# Reading a nanobody interface, one side chain at a time

Let's begin with an arginine. It sits in a loop of our target, a calcineurin-like phosphoesterase domain-containing protein from Acetobacteraceae, just past a helix bearing two glutamates.

Here is the target: MSENSSFARLIAGRPVRVVGDVHGDIAAFRHATATDRFIVQLGDLVDYGPDSVGALRLMASVIEERRGVFVLGNHDRKLGRALLGRKLRRDPVVEATLAQITRPENADVLDMVVPMLSAAPTWLRLGRRVFVHGAFHTRMLVEDAPGGLDGVTPVLSRAMFGEVVGRTQADGYPERRLNWVDHIPAGYTVYCGHDRRSTDGRPWVKHGRNGGTAVFVDTGAGKGGHLAWIDLPAEDPDTPDYPAPEPYFDHGSPRDSHGAAPQGF

And here is the starting nanobody: QVQLVESGGGLVQAGGSLRLSCAASRSVGFGYFMGWYRQAPGKQRELVADISYSGNANYADSVKGRFTIARDNAKNTAYLQMNSLKPEDTAVYYCNAYAVPGRRNELWGQGTQVTVSS

Folding the sequences together gives this model.
Amino acid sequence: MSENSSFARLIAGRPVRVVGDVHGDIAAFRHATATDRFIVQLGDLVDYGPDSVGALRLMASVIEERRGVFVLGNHDRKLGRALLGRKLRRDPVVEATLAQITRPENADVLDMVVPMLSAAPTWLRLGRRVFVHGAFHTRMLVEDAPGGLDGVTPVLSRAMFGEVVGRTQADGYPERRLNWVDHIPAGYTVYCGHDRRSTDGRPWVKHGRNGGTAVFVDTGAGKGGHLAWIDLPAEDPDTPDYPAPEPYFDHGSPRDSHGAAPQGF
Amino acid sequence: QVQLVESGGGLVQAGGSLRLSCAASRSVGFGYFMGWYRQAPGKQRELVADISYSGNANYADSVKGRFTIARDNAKNTAYLQMNSLKPEDTAVYYCNAYAVPGRRNELWGQGTQVTVSS
């Protein structure tokens, strides 16, 4: 079966918690994972924040307990490729994470990280829900997600990096196109991280021309913002998370933001 | 290419025990669940038990308390201890290994027959 049948089986009809980028914010990540909901973490477990190794350990325990999964983020991919010996441009952020993970006290984490990152899907779908780190591509509805540590395709690049243009915004962040939101089919919702739209723990919702919806769950954890998550009911094909929009749906999410309480960041 | 080889099946009287083994030809590391499915004639294949790399086990309700799954990562082997066997346990038992979550790399053994006589 070419669909995500083992994903649906793991979820076993449970309600879902979607968790945005973590970037080593272990205190917030512990709060996010303290739930009976099945966890779908949207990638970028590592880099920047105080405890990338702890974030990897916690995600591994969530997987081992059958309580959740994650999709591969671009920082996770870069770490995995570095550990595989791939030639990479020098990057002090990844080098700091490598220095921590290779300490002797972290040998257990080092042994499991490449297998764990290799096994992580680059996107997931469950009914009308799509989970991806960067951005949506229509082929994600029909193709199996490849592993993220090998090869490069346009769809993989979309999954990892979003729809990037060559301009830098005034805040120093790369400008990203959101044209992909208009290609989400009616009744489908894409949950993504990577593209930080706020830092206050409140996810950002955008409706597309074709009646689909994107929910941006990265609010800057580990980078001076907050870790955000969204709690979803068990998937129901008759009840989309965001019904086909009315022309004037310009308010926030119809679902409450449940980001971690501010952690003094 | 990883291959899974089952052993330990056979004929046993009701109330008896069998131990199945599933050896992987190469390391099956973190991110893989190893486990057992069974298929009786005319029925769909069903999960019996699976186990994570660290030993977190899951069982079908029909076998809880009678079957125990274990994993020896040094030997790349999973074991299914089947106690208090019943005639309805009669099936072909298939070893399985799969990555978490649903991607390619699902592996199946060729199966071993377990027959429980009444």

Numbering runs sequentially along each chain, with no antibody scheme. That arginine is target R66, and it forms a salt bridge with binder D50. The binder's CDR2 hydrogen-bonds to target E64, while CDR1 and CDR3 meet largely hydrophobic patches.

Every structure and binding effect we discuss is computed, not measured. Each step mutates the best design so far, which we call the parent sequence.

## 1. N56D

Binder N56, in CDR2, lies against target E64 and hydrogen-bonds to its backbone. With aspartate here, predicted binding is weaker, and we keep the parent sequence. The variant has no reliable placement on the target. Aspartate probably suffers by giving up a hydrogen-bond donor and bringing negative charge beside a glutamate.

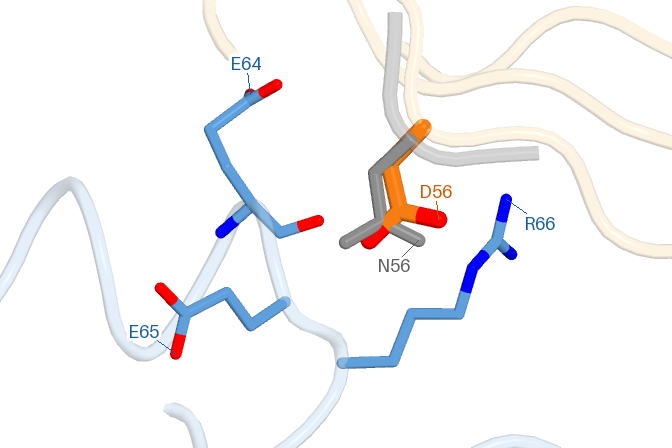
N56D near target E64, E65 and R66, with the old side chain gray, the new one orange and target residues blue. Each close-up shows one of several predicted models, with close polar atoms joined by dashes; the discussion ignores those that don't recur across predictions.

## 2. R103Y

In the binder's CDR3, R103 touches target A119 and hydrogen-bonds to the backbone of S118. Tyrosine outperforms it in silico and joins the parent sequence. The hydrogen bond goes, but the ring covers target A119, A120 and P121, a nonpolar surface that likely suits it better than a charged group.

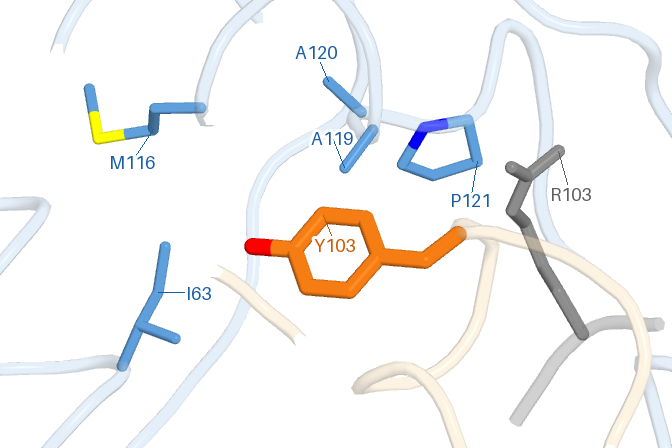
R103Y by target M116, A119, A120 and P121, with the old binder overlaid on the new pose.

## 3. F33A and Y103S

Binder F33, in CDR1, rests against target R66, and Y103 covers target A119 to P121. Shrinking both scores far below the parent sequence, so neither mutation stays. No dependable pose emerges. Losing both rings presumably strips away much contact surface, though we cannot divide the blame.

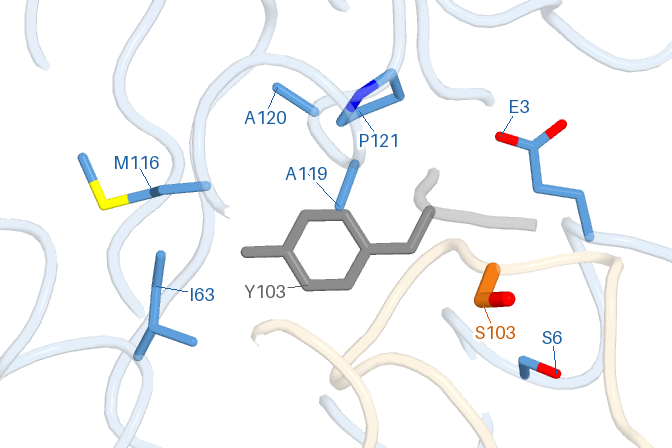
Y103S near target A119, A120 and P121, with the variant overlaid on the earlier pose.

## 4. Y53N and S54R

Both binder residues are in CDR2: Y53 grazes target E64, and S54 hydrogen-bonds to it through backbone and side chain. The pair is inferior by the score and is dropped. N53 still grazes the glutamate. R54 keeps the backbone bond and reaches target M112, but forms no salt bridge, and binder S52 loses its packing against E64. A small hydroxyl may fit here better than a long cation, although Y53N could also matter.

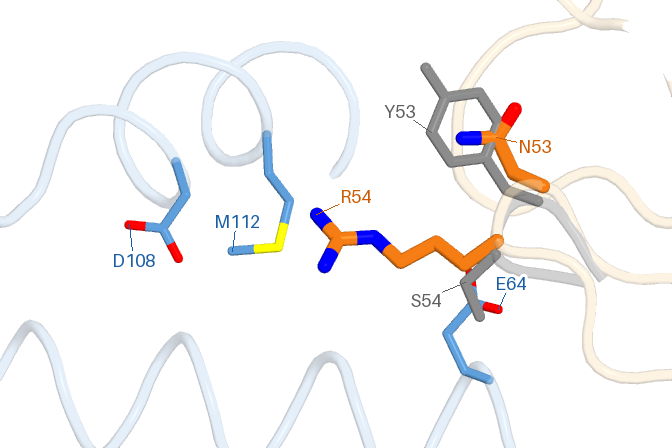
S54R and Y53N beside target E64, D108 and M112.

## 5. F30K and E106W

Binder F30, in CDR1, nestles among target A60, I63, E64, M112 and M116, while E106, in CDR3, forms a salt bridge with target R9. Together the mutations are expected to hurt, and we leave them behind.

The pose shifts. K30 only brushes target D108, D111 and M112, and W106 settles against S118 and A119. Binder Y37 loses its hydrogen bond to target R9. New contacts elsewhere apparently cannot repay these losses, which include a ring seated between helices.

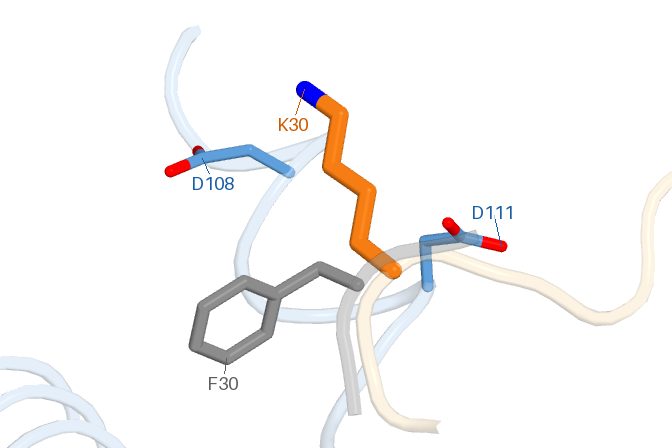
F30K near target D108 and D111, with the old binder overlaid on the new pose.

## 6. D50N and A99S

Binder D50, in CDR2, holds target R66 by a salt bridge and a backbone hydrogen bond; A99, in CDR3, just reaches target S6. Predicted binding is far weaker, so the parent sequence stands. The model finds no convincing pose. Asparagine keeps aspartate's shape without its charge, which makes the salt bridge our main suspect, but A99S is not tested alone.

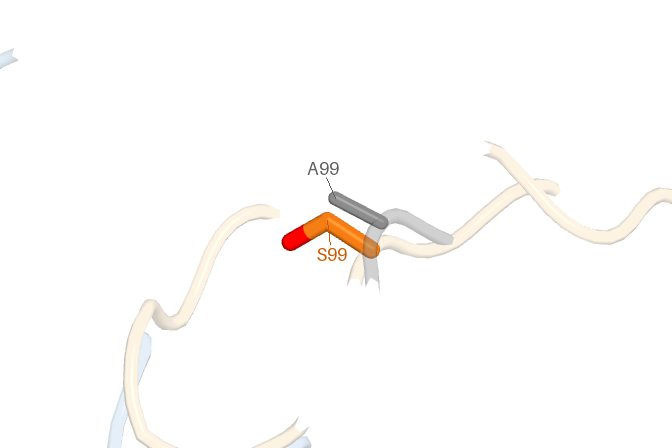
A99S, with the variant overlaid on the earlier pose and no target residue close enough to draw.

## 7. F30I and A57Q

We return to binder F30, seated against the target's helices, and also change A57, a CDR2 residue skimming target R66. This variant underperforms by a wide margin in silico and is discarded. Q57 remains peripheral, and I30 keeps only target M112 from the ring's former neighbors. Hydrophobicity alone may be insufficient at position 30: the patch seems to need a broad side chain.

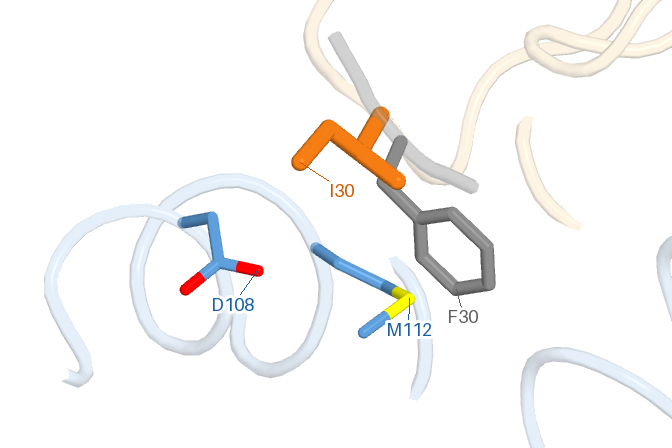
F30I near target D108 and M112, with the old binder overlaid on the new pose.

## 8. E106N

Now binder E106, the salt-bridge partner of target R9, changes alone. The score is about level, and glutamate stays. N106 loses the bridge and makes only glancing contact with target S6. That ion pair appears dispensable, perhaps because water competes well for both charges.

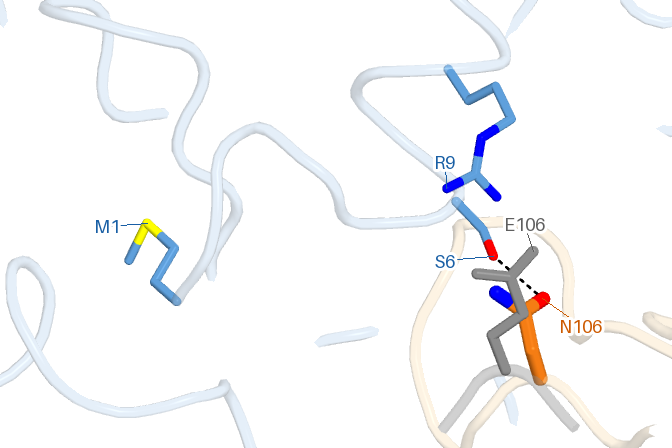
E106N among target M1, S6 and R9.

## 9. D50V and P101L

Binder D50 pairs with target R66, and P101, in CDR3, sits lightly against target F7, V69, P121 and L124. The double mutant scores far below the parent sequence and is set aside. No trustworthy pose is found. Both variants lacking the D50 charge have now lost their placement, which points toward that bridge, though each carries a second mutation.

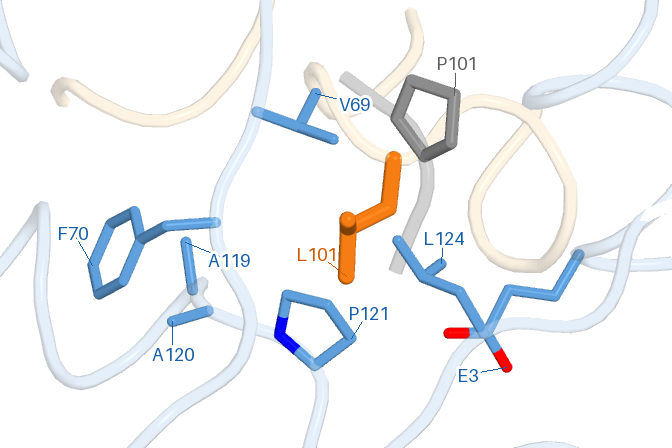
P101L near target V69, F70, P121 and L124, with the variant overlaid on the earlier pose.

## 10. V100I

Binder V100, in CDR3, contacts target L10 and I63. Isoleucine is superior by the score, and we carry it forward. It touches target F7, L10, R66 and V69, so the extra carbon probably fills this largely hydrophobic hollow more completely. Binder E106 meanwhile trades its bridge to target R9 for contact with S6, consistent with step 8.

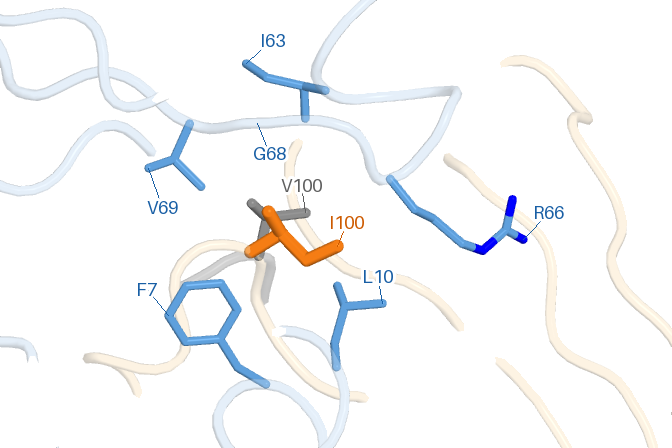
V100I among target F7, L10, I63, R66 and V69.

## 11. N105L

Binder N105, in CDR3, has no lasting contact with the target. Leucine is expected to hurt binding, so asparagine remains. L105 finds no partner either, yet binder Y53 loses its backbone bond to target E64, and binder R104 leaves target A119. Local contacts do not explain this; a change in loop shape is one possibility.

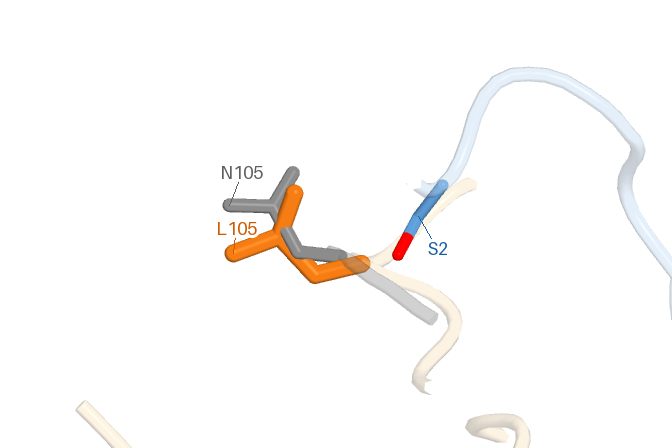
N105L with target S2.

## 12. P101G and G102N

In the binder's CDR3, P101 now lies against target F7, V69, P121 and L124, and G102 grazes target M1 and F7. Predicted binding is stronger, and both mutations enter the parent sequence.

The new residues touch little: G101 skims proline's old neighbors, and N102 skims target A119. But binder I100 gains target F38 and binder Y103 gains target F7, while F30 and N56 shed some packing. Moving the glycine may let the loop seat its larger side chains better. Neither mutation can take the credit alone.

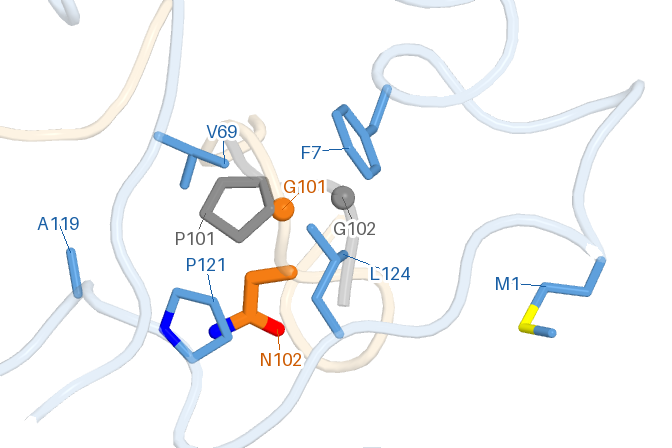
P101G and G102N near target F7, V69, A119, P121 and L124.

## 13. F33W

Binder F33 lies against target E64 and R66. Tryptophan is far inferior by the score, and we retain phenylalanine. Yet W33 keeps those neighbors and adds target I63, and binder R104 gains a salt bridge to target D144. The contacts do not account for the drop. Perhaps the larger ring crowds the polar network around E64 and R66.

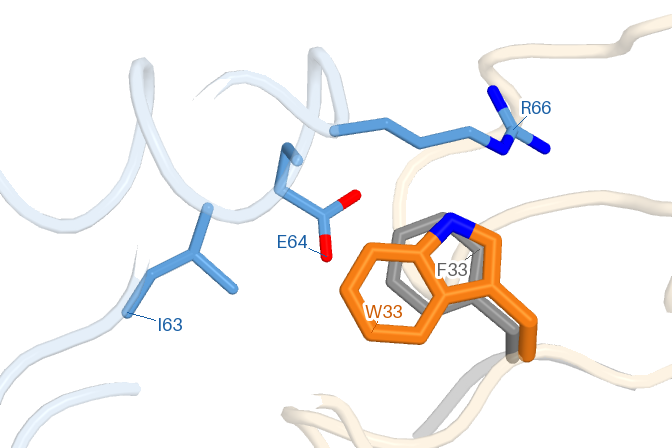
F33W against target I63, E64 and R66.

## 14. Y53R and G101Y

Binder Y53 makes a backbone hydrogen bond to target E64, and G101 lightly meets target F7, V69, P121 and L124. The variant underperforms badly in silico and goes no further. R53 loses the bond, while Y101 spreads across target I63, V69, F70 and A119 to P121. Either a disturbed CDR2 or an overfilled space at 101 could be responsible.

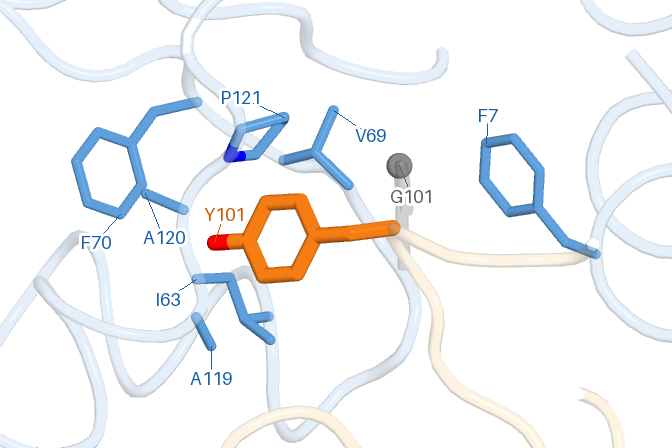
G101Y among target I63, V69, F70, A119, A120 and P121.

## 15. R104N

Binder R104, in CDR3, leans on D144 in a target loop. Asparagine leaves predicted binding essentially unchanged and is not adopted. It hydrogen-bonds to D144, and binder N102 gains a bond to the backbone of target A119. Such bonds may merely replace ones made with water.

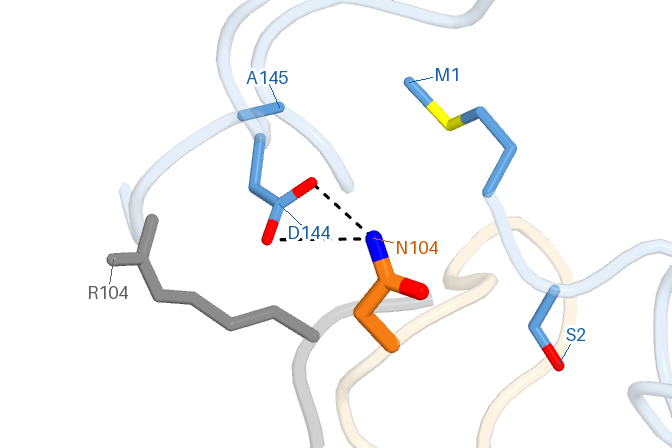
R104N beside target D144 and A145.

## 16. G101L

Binder G101, with its faint contacts around target V69 and P121, now changes alone. Leucine scores about the same, so we keep glycine. L101 reaches target I63, V69, F70, M116, A119 and A120, but binder I100 loses target F38, and the effects may cancel. This tolerance also points toward D50V in step 9, although the surrounding loop has since changed.

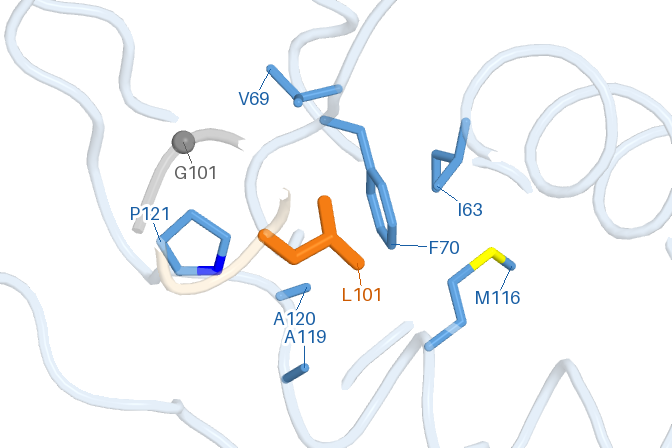
G101L among target I63, V69, F70, M116 and A119, with the old binder overlaid on the new pose.

## 17. A57P and Y98L

Binder A57 skims target R66, and Y98, in CDR3, rests on target S6. Predicted binding is much weaker, and both mutations are dropped. P57 stays marginal, L98 touches target S6 and F7, and binder I100 again loses target F38. That loss comes with no net cost in step 16, so the contacts explain little. Proline may strain CDR2, or the tyrosine may support CDR3.

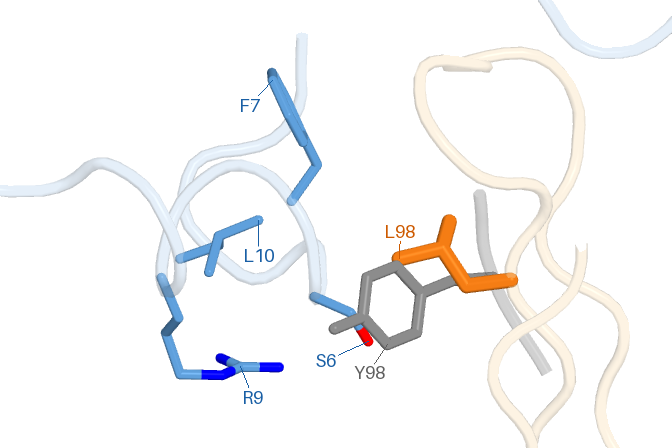
Y98L near target S6, F7, R9 and L10.

## What this target wants

The best design comes from step 12 and carries V100I, P101G, G102N and R103Y. It scores far above the start, with a confidently modelled interface.

Here is its sequence: QVQLVESGGGLVQAGGSLRLSCAASRSVGFGYFMGWYRQAPGKQRELVADISYSGNANYADSVKGRFTIARDNAKNTAYLQMNSLKPEDTAVYYCNAYAIGNYRNELWGQGTQVTVSS

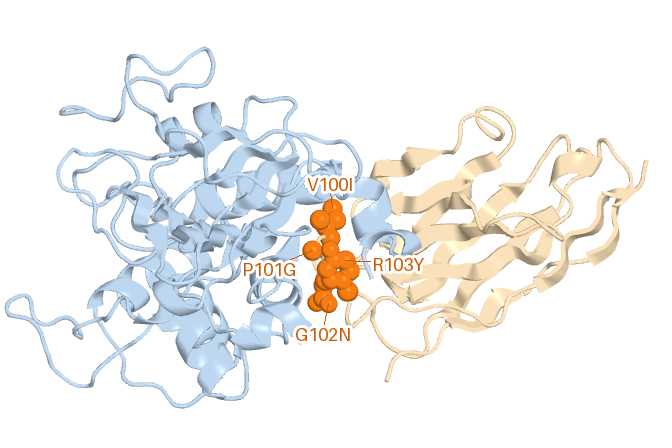
The final complex, with the target pale blue, the binder pale orange and side chains that differ from the start as orange spheres.

The predictions favor a polar center with well-fitted hydrophobic contacts around it. For target R66, keep an acid at binder position 50 and asparagine at 56. For target E64, keep the hydrogen bonds from binder S52, Y53 and S54. Phenylalanine suits binder position 30, against target A60, M112 and M116, and position 33, against target E64 and R66.

In CDR3, the predictions favor isoleucine at 100, among target F7, L10, F38 and V69, followed by the glycine and asparagine pair. Tyrosine is preferred at 103, where it finally lies against target M1, S5 and F7. Binder positions 104 and 106 tolerate asparagine, and 101 tolerates leucine.

Avoid aspartate at binder position 56, tryptophan at 33 and leucine at 105, each expected to hurt on its own. Paired mutations warn, less directly, against neutralizing D50, removing the interface's aromatic rings or putting arginine at 53 or 54. And judge additional contacts cautiously, because in these models a side chain can touch more of the target while the design gains nothing.